The binder covers a surface of the flagellar assembly factor FliW made of strands and their neighbouring loops, where phenylalanines and other nonpolar side chains lie among polar groups and positive charges. It meets this surface mostly through helix 3, with further contacts from helices 1 and 4.

Target sequence: MLKILTRDFGEVEISEDDVITFTEPIFGFKDYSRFAVLTEESIGPDFAWLQSVEDASVCFILVNPSTVVGQYNPVLPKRVAELIETDEPMFWLVAVLRDTLEKSTVNLKSPIVINPVSKSAAQVILEDDLPIRYPLMGSKGGL

Starting binder: MLSVREAILLFVKGKLTAEEATEELSKHKDKEEFFQAFDNQVPKVPKSFFDPLEEIRKEVLKN

Structure prediction before any mutation:
Amino acid sequence: MLKILTRDFGEVEISEDDVITFTEPIFGFKDYSRFAVLTEESIGPDFAWLQSVEDASVCFILVNPSTVVGQYNPVLPKRVAELIETDEPMFWLVAVLRDTLEKSTVNLKSPIVINPVSKSAAQVILEDDLPIRYPLMGSKGGL
Amino acid sequence: MLSVREAILLFVKGKLTAEEATEELSKHKDKEEFFQAFDNQVPKVPKSFFDPLEEIRKEVLKN
Repeated sequence: MLKILTRDFGEVEISEDDVITFTEPIFGFKDYSRFAVLTEESIGPDFAWLQSVEDASVCFILVNPSTVVGQYNPVLPKRVAELIETDEPMFWLVAVLRDTLEKSTVNLKSPIVINPVSKSAAQVILEDDLPIRYPLMGSKGGL
Repeated sequence: MLSVREAILLFVKGKLTAEEATEELSKHKDKEEFFQAFDNQVPKVPKSFFDPLEEIRKEVLKN
């Protein structure tokens, strides 16, 4: 078991086998390659914390694409599929939480992709014409 | 050349003005990667900097 300091949950124990290793770094964070995906039962499985195990202050909020858009089936670039050793990864959207959920966005253009078996991950810029700032509440959410 | 993260953090610490931060950030030629890095960093700074940083982002976009 590995004890890590987290931004929002204090000290947490994780299995070393659950550490996600970024083979392509998150943009702007090239020095941080090892992360944990943390969930909270009261929030549910559609939101997660991508917490650096190397620096407690580095943490990203992830959103399950199915909660924002009806269909999210981007084509994974072949180079990335080879690098993370799958063409069927888990997709997570990176959220930018603002003062309100109505102002908050998710990045449809550059998801986090995770091989759930090898625990390899990347942030990939998709070739599809997708927005980097898409409303978290969705265009159909009445906002 | 300062990284996107370095430039934003120096701006937040008062070590760069908005104009100086815009100048530094405008040096990044791959604009798609720049905006990804920028948007990844902004949520990690105090909320009072969100609007000033959005103005800087808009100025960089004009280039």

All structures and outcomes here are computed predictions, and none has been tested experimentally. Each variant is made from, and compared with, the best design so far, called the current lead.

## Variant 1: K44N

With K44N applied to helix 3, predicted binding is much enhanced. The lysine lies against target F29 and F60 and hydrogen bonds to the C59 backbone. Asparagine keeps that bond and the F29 contact, while binder Q41 and the P43 backbone gain hydrogen bonds to the target. A neutral amide probably costs less than a charge to shield from water beside aromatic rings. K44N is carried forward.

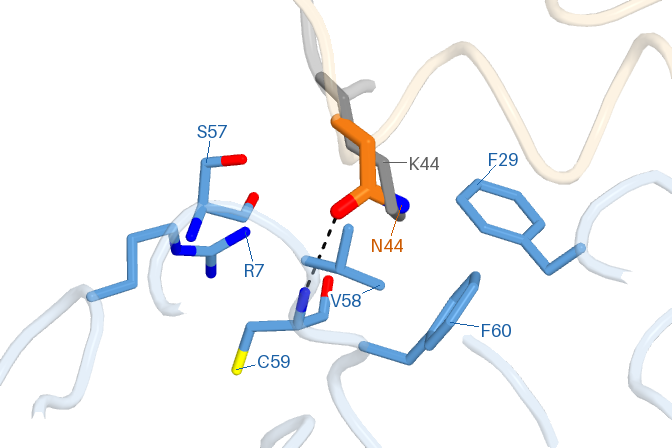
K44N beside target F29, C59 and F60, with the old side chain gray, the new one orange and target residues blue. Each close-up shows one of several predicted models, with close polar atoms joined by dashes; the discussion ignores those that don't recur across predictions.

## Variant 2: Q41V

The Q41V variant is predicted to bind more avidly than the current lead. On helix 3, valine gives up glutamine's hydrogen bond to the target G28 backbone but stays against F29, and binder R5 gains a hydrogen bond to target Y32. A compact nonpolar group may suit the F29 ring better. Q41V is kept.

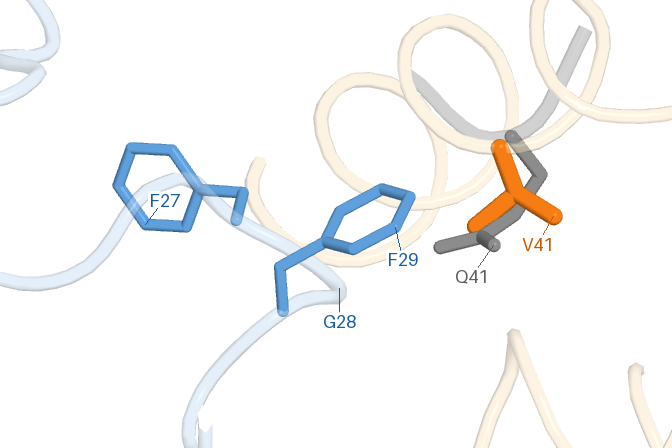
Q41V with target F27, G28 and F29.

## Variant 3: N40V

N40V is expected to bind far more weakly than the current lead. This helix 3 asparagine nestles among target I26, F29 and F60 and hydrogen bonds to Q123 and the F27 backbone. Valine's side chain can make neither bond, a plausible cause, though the variant cannot be placed reliably on the target and its contacts are unknown.

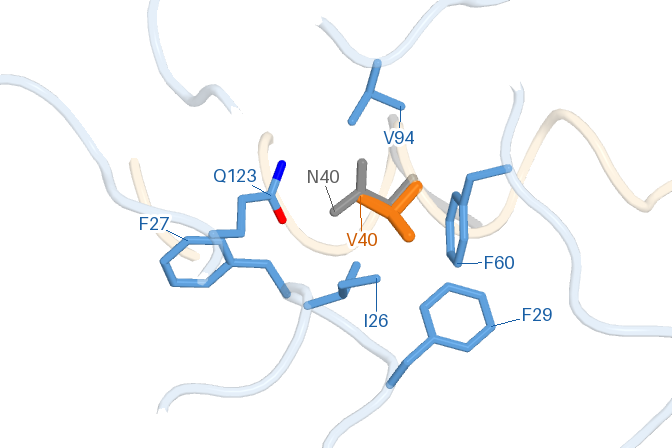
N40V laid onto the earlier design's pose, near target F27, F60 and Q123.

## Variant 4: E33V

With E33V in helix 3, predicted binding is maintained. Glutamate and valine both rest against target F27, suggesting that this contact has no need of a charge. The lead keeps E33.

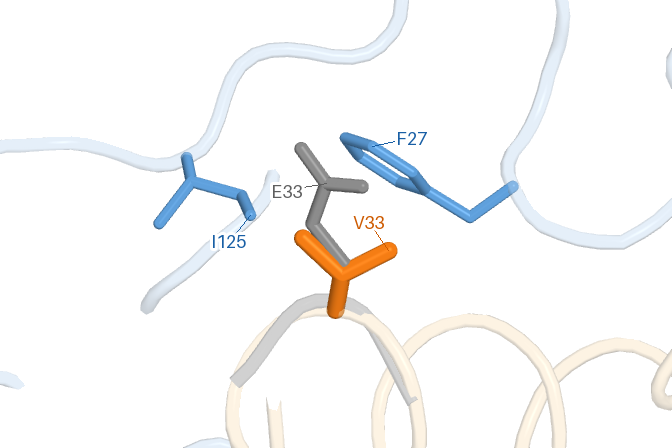
E33V near target F27 and I125.

## Variant 5: A37Y

The A37Y variant is predicted to bind far less avidly than the current lead. Alanine on helix 3 sits against target F27. Tyrosine also reaches G28, but binder E33 loses touch with F27, and binder E32 loses target I125 and its salt bridge to K109. The large ring may disturb how closely the helix seats.

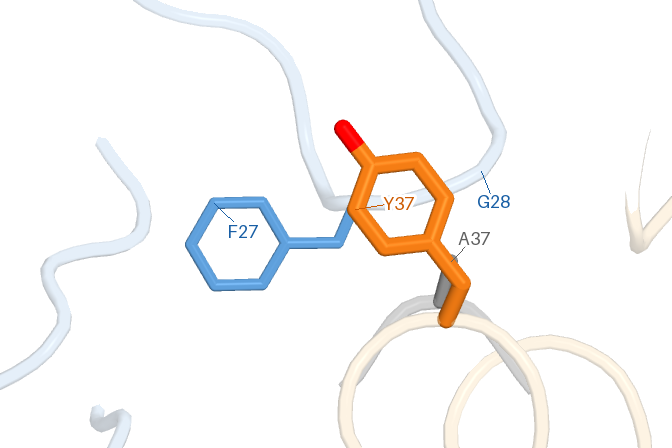
A37Y beside target F27 and G28.

## Variant 6: F50R

One would expect F50R to bind about as tightly as the current lead. Phenylalanine on helix 4 leans on target R98. Arginine hydrogen bonds to the target L97 backbone but brings a like charge near R98, and binder E32 loses its salt bridge. These effects may cancel, and F50 stays.

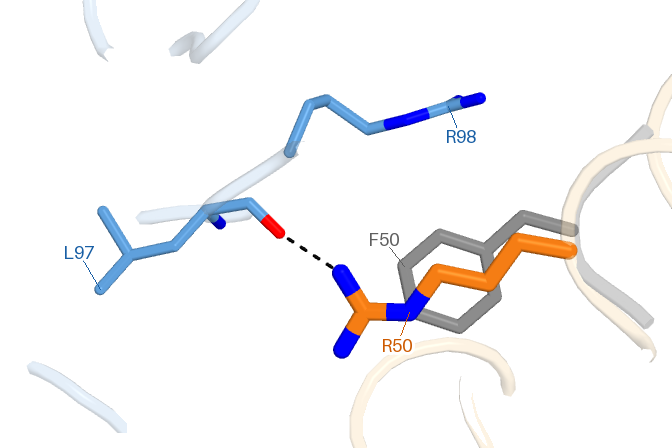
F50R with target L97 and R98.

## Variant 7: D39Y

With D39Y applied, modelled binding is reduced. The helix 3 aspartate forms a salt bridge with target R133. Tyrosine touches I132 and R133 and hydrogen bonds to the latter, while binder R57 stops resting on R133 and the E32 salt bridge is lost. The added contacts apparently cannot replace the charge pairing.

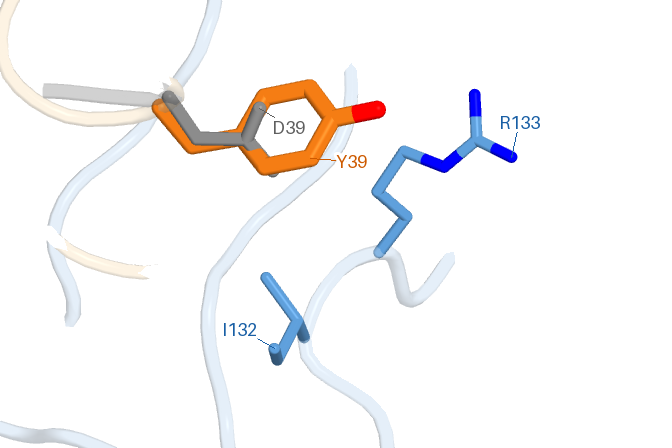
D39Y beside target I132 and R133.

## Variant 8: P43A

The P43A variant is predicted to bind more avidly than the current lead. Proline on helix 3 rests on target V96, whereas alanine only grazes R7, A95 and V96. The gain may arise nearby: binder N44 now meets target F60, and binder K47 lies along target R98 and hydrogen bonds to its backbone. A small, helix-friendly residue plausibly lets these neighbours settle. P43A joins the lead.

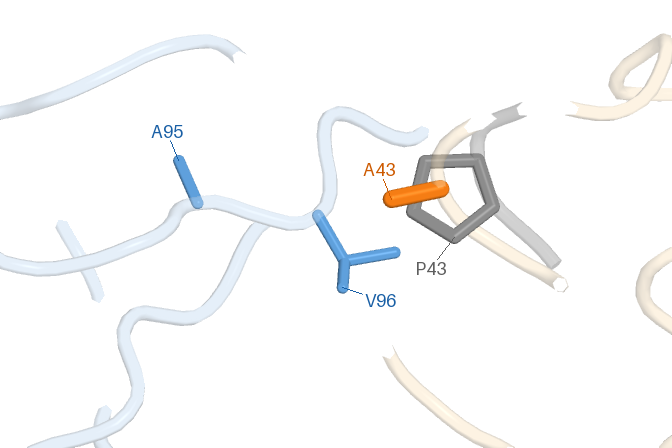
P43A near target A95 and V96.

## Variant 9: F50Q

One would expect F50Q to bind about as tightly as the current lead. The helix 4 phenylalanine now contacts target V96 as well as R98. Glutamine keeps R98 and trades V96 for a hydrogen bond to the L97 backbone, seemingly an even exchange. The lead is unchanged.

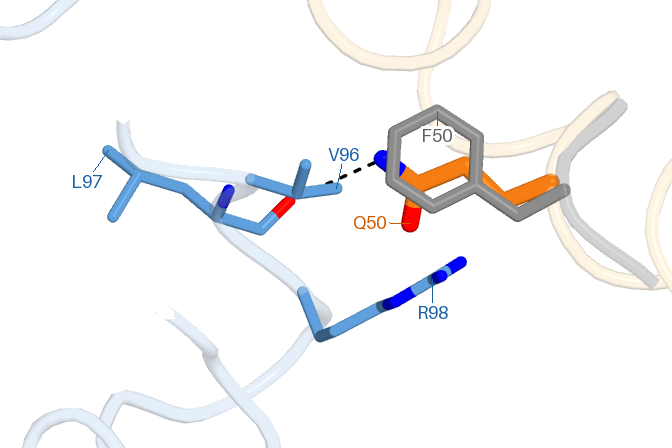
F50Q with target V96, L97 and R98.

## Variant 10: N40F

With N40F applied, predicted binding is greatly reduced. The ring contacts target I26, F60, V94, S110 and Q123, but asparagine's hydrogen bonds to Q123 and the F27 backbone are gone. Nonpolar contact seems a poor substitute for satisfying these polar groups.

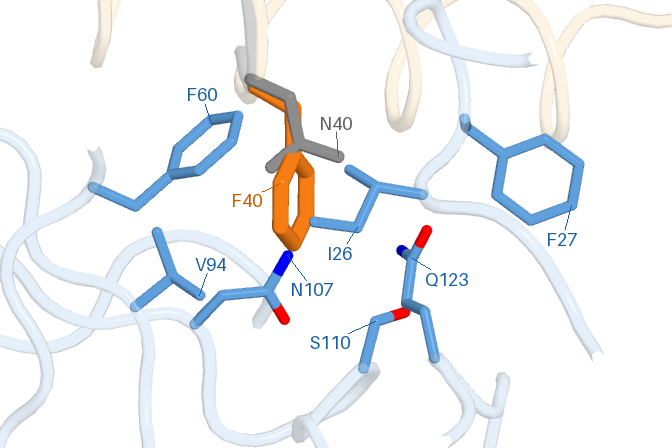
N40F among target I26, F60, V94 and Q123.

## Variant 11: N44Q

The N44Q variant is predicted to bind about as well as the current lead. Glutamine preserves the contacts with target F29 and F60 and the bond to the C59 backbone, consistent with either neutral amide serving here. N44 is retained.

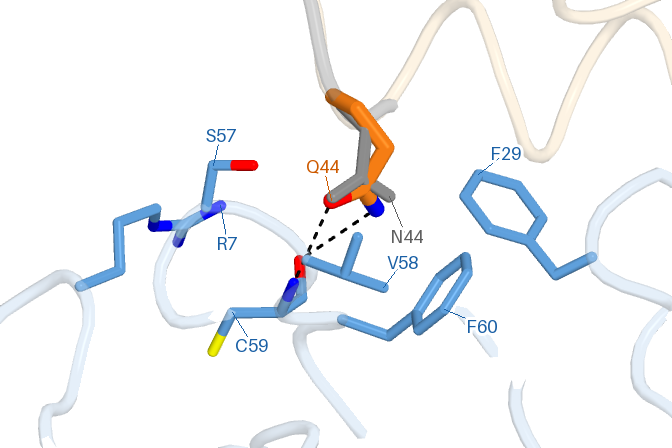
N44Q beside target F29, C59 and F60.

## Variant 12: A43V

A43V is expected to bind more weakly than the current lead. Valine presses on target F60 and V96, where alanine makes little contact, but binder N44 loses F60 and binder K47 loses target R98. As with proline, extra bulk may keep the neighbours from their partners.

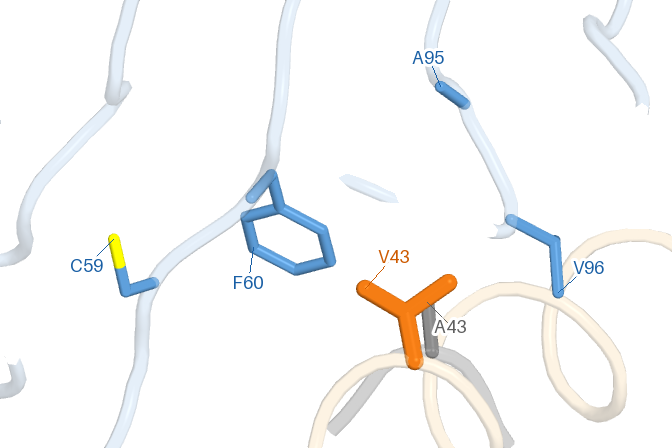
A43V near target F60 and V96.

## Variant 13: E33I

With E33I applied, modelled binding is maintained. Isoleucine touches target F27 just as glutamate does, so a greasier side chain appears to add nothing. The substitution is not kept.

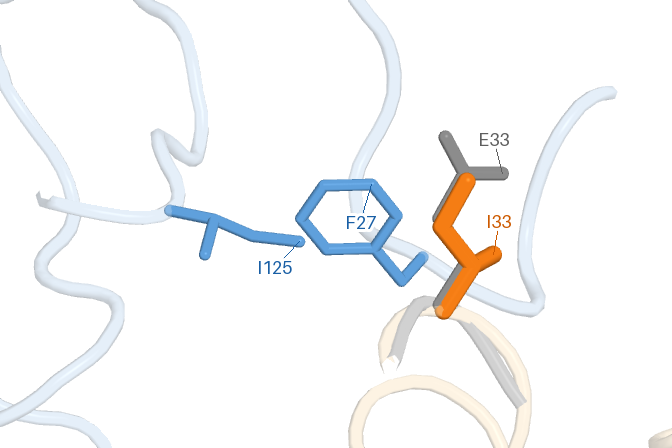
E33I with target F27 and I125.

## Variant 14: E32R

The E32R variant is predicted to bind about as well as the current lead. In this lead, the helix 3 glutamate contacts target I125 without a salt bridge to K109, and arginine merely brushes I125. That loose involvement may explain why reversing the charge is tolerated. E32 stays.

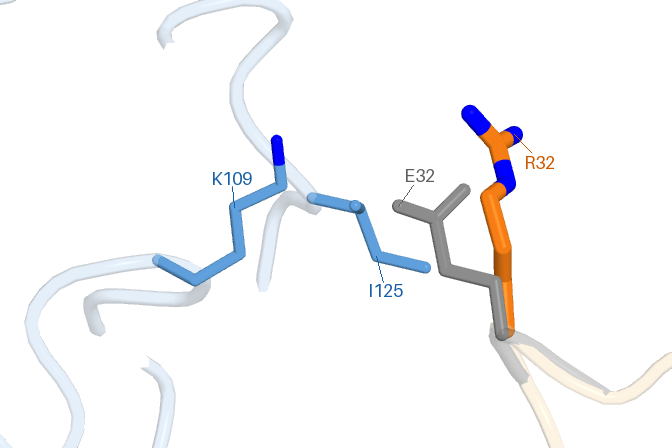
E32R near target K109 and I125.

## Variant 15: E33V

One would expect E33V, now on a lead carrying P43A, to bind about as tightly as that lead. Valine again takes over glutamate's contact with target F27 and is not carried forward.

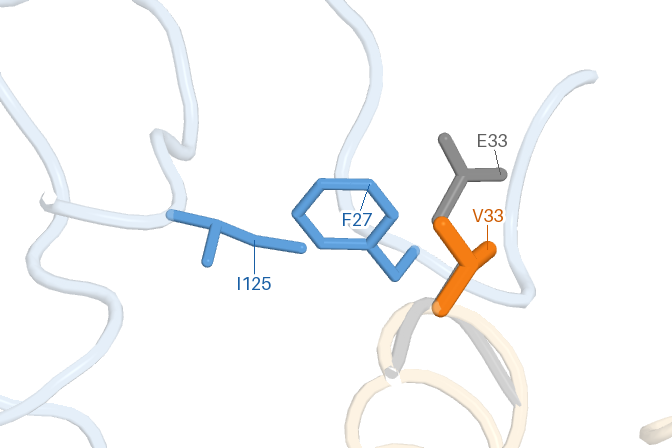
E33V beside target F27 and I125.

## Variant 16: N40Y

With N40Y applied, predicted binding is much reduced. Tyrosine contacts target I26, F60, V94, I112 and Q123 and hydrogen bonds to the S110 backbone, but lacks asparagine's bonds to Q123 and the F27 backbone. The site seems to need a small polar group in just the right place.

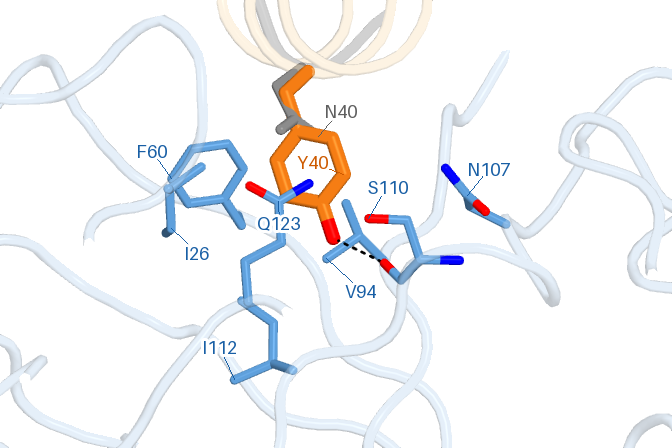
N40Y among target F60, S110, I112 and Q123.

## What FliW wants from a binder

The best design carries K44N, Q41V and P43A. It is predicted to bind far better than the start, with a confidently modelled interface.

Final binder: MLSVREAILLFVKGKLTAEEATEELSKHKDKEEFFQAFDNVVANVPKSFFDPLEEIRKEVLKN

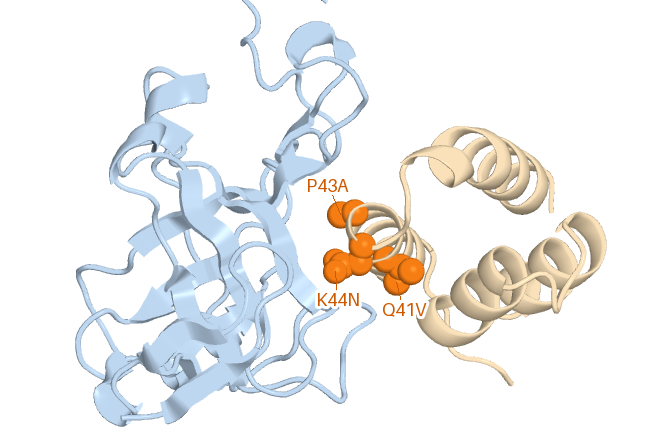
The whole final complex, with the target pale blue, the binder pale orange and the side chains that differ from the start as orange spheres.

The predictions favor a binder whose helix 3 fits closely against target F27, F29 and F60. On the binder, that means asparagine at 40 to bond with target Q123 and the F27 backbone, a neutral amide at 44 for the target C59 backbone, valine at 41, alanine at 37 and 43, and aspartate at 39 opposite target R133. Binder Q36 adds hydrogen bonds, and D51 and E54 form salt bridges with target R98 and R133, though no variant tests these. Binder positions 32, 33 and 50 tolerate the substitutions tried.

The predictions argue against valine or aromatic rings at 40, tyrosine at 37 or 39, proline or valine at 43, and lysine at 44. A larger side chain that touches more of the target is best avoided where it would displace well-placed hydrogen bonds or a neighbour's contacts.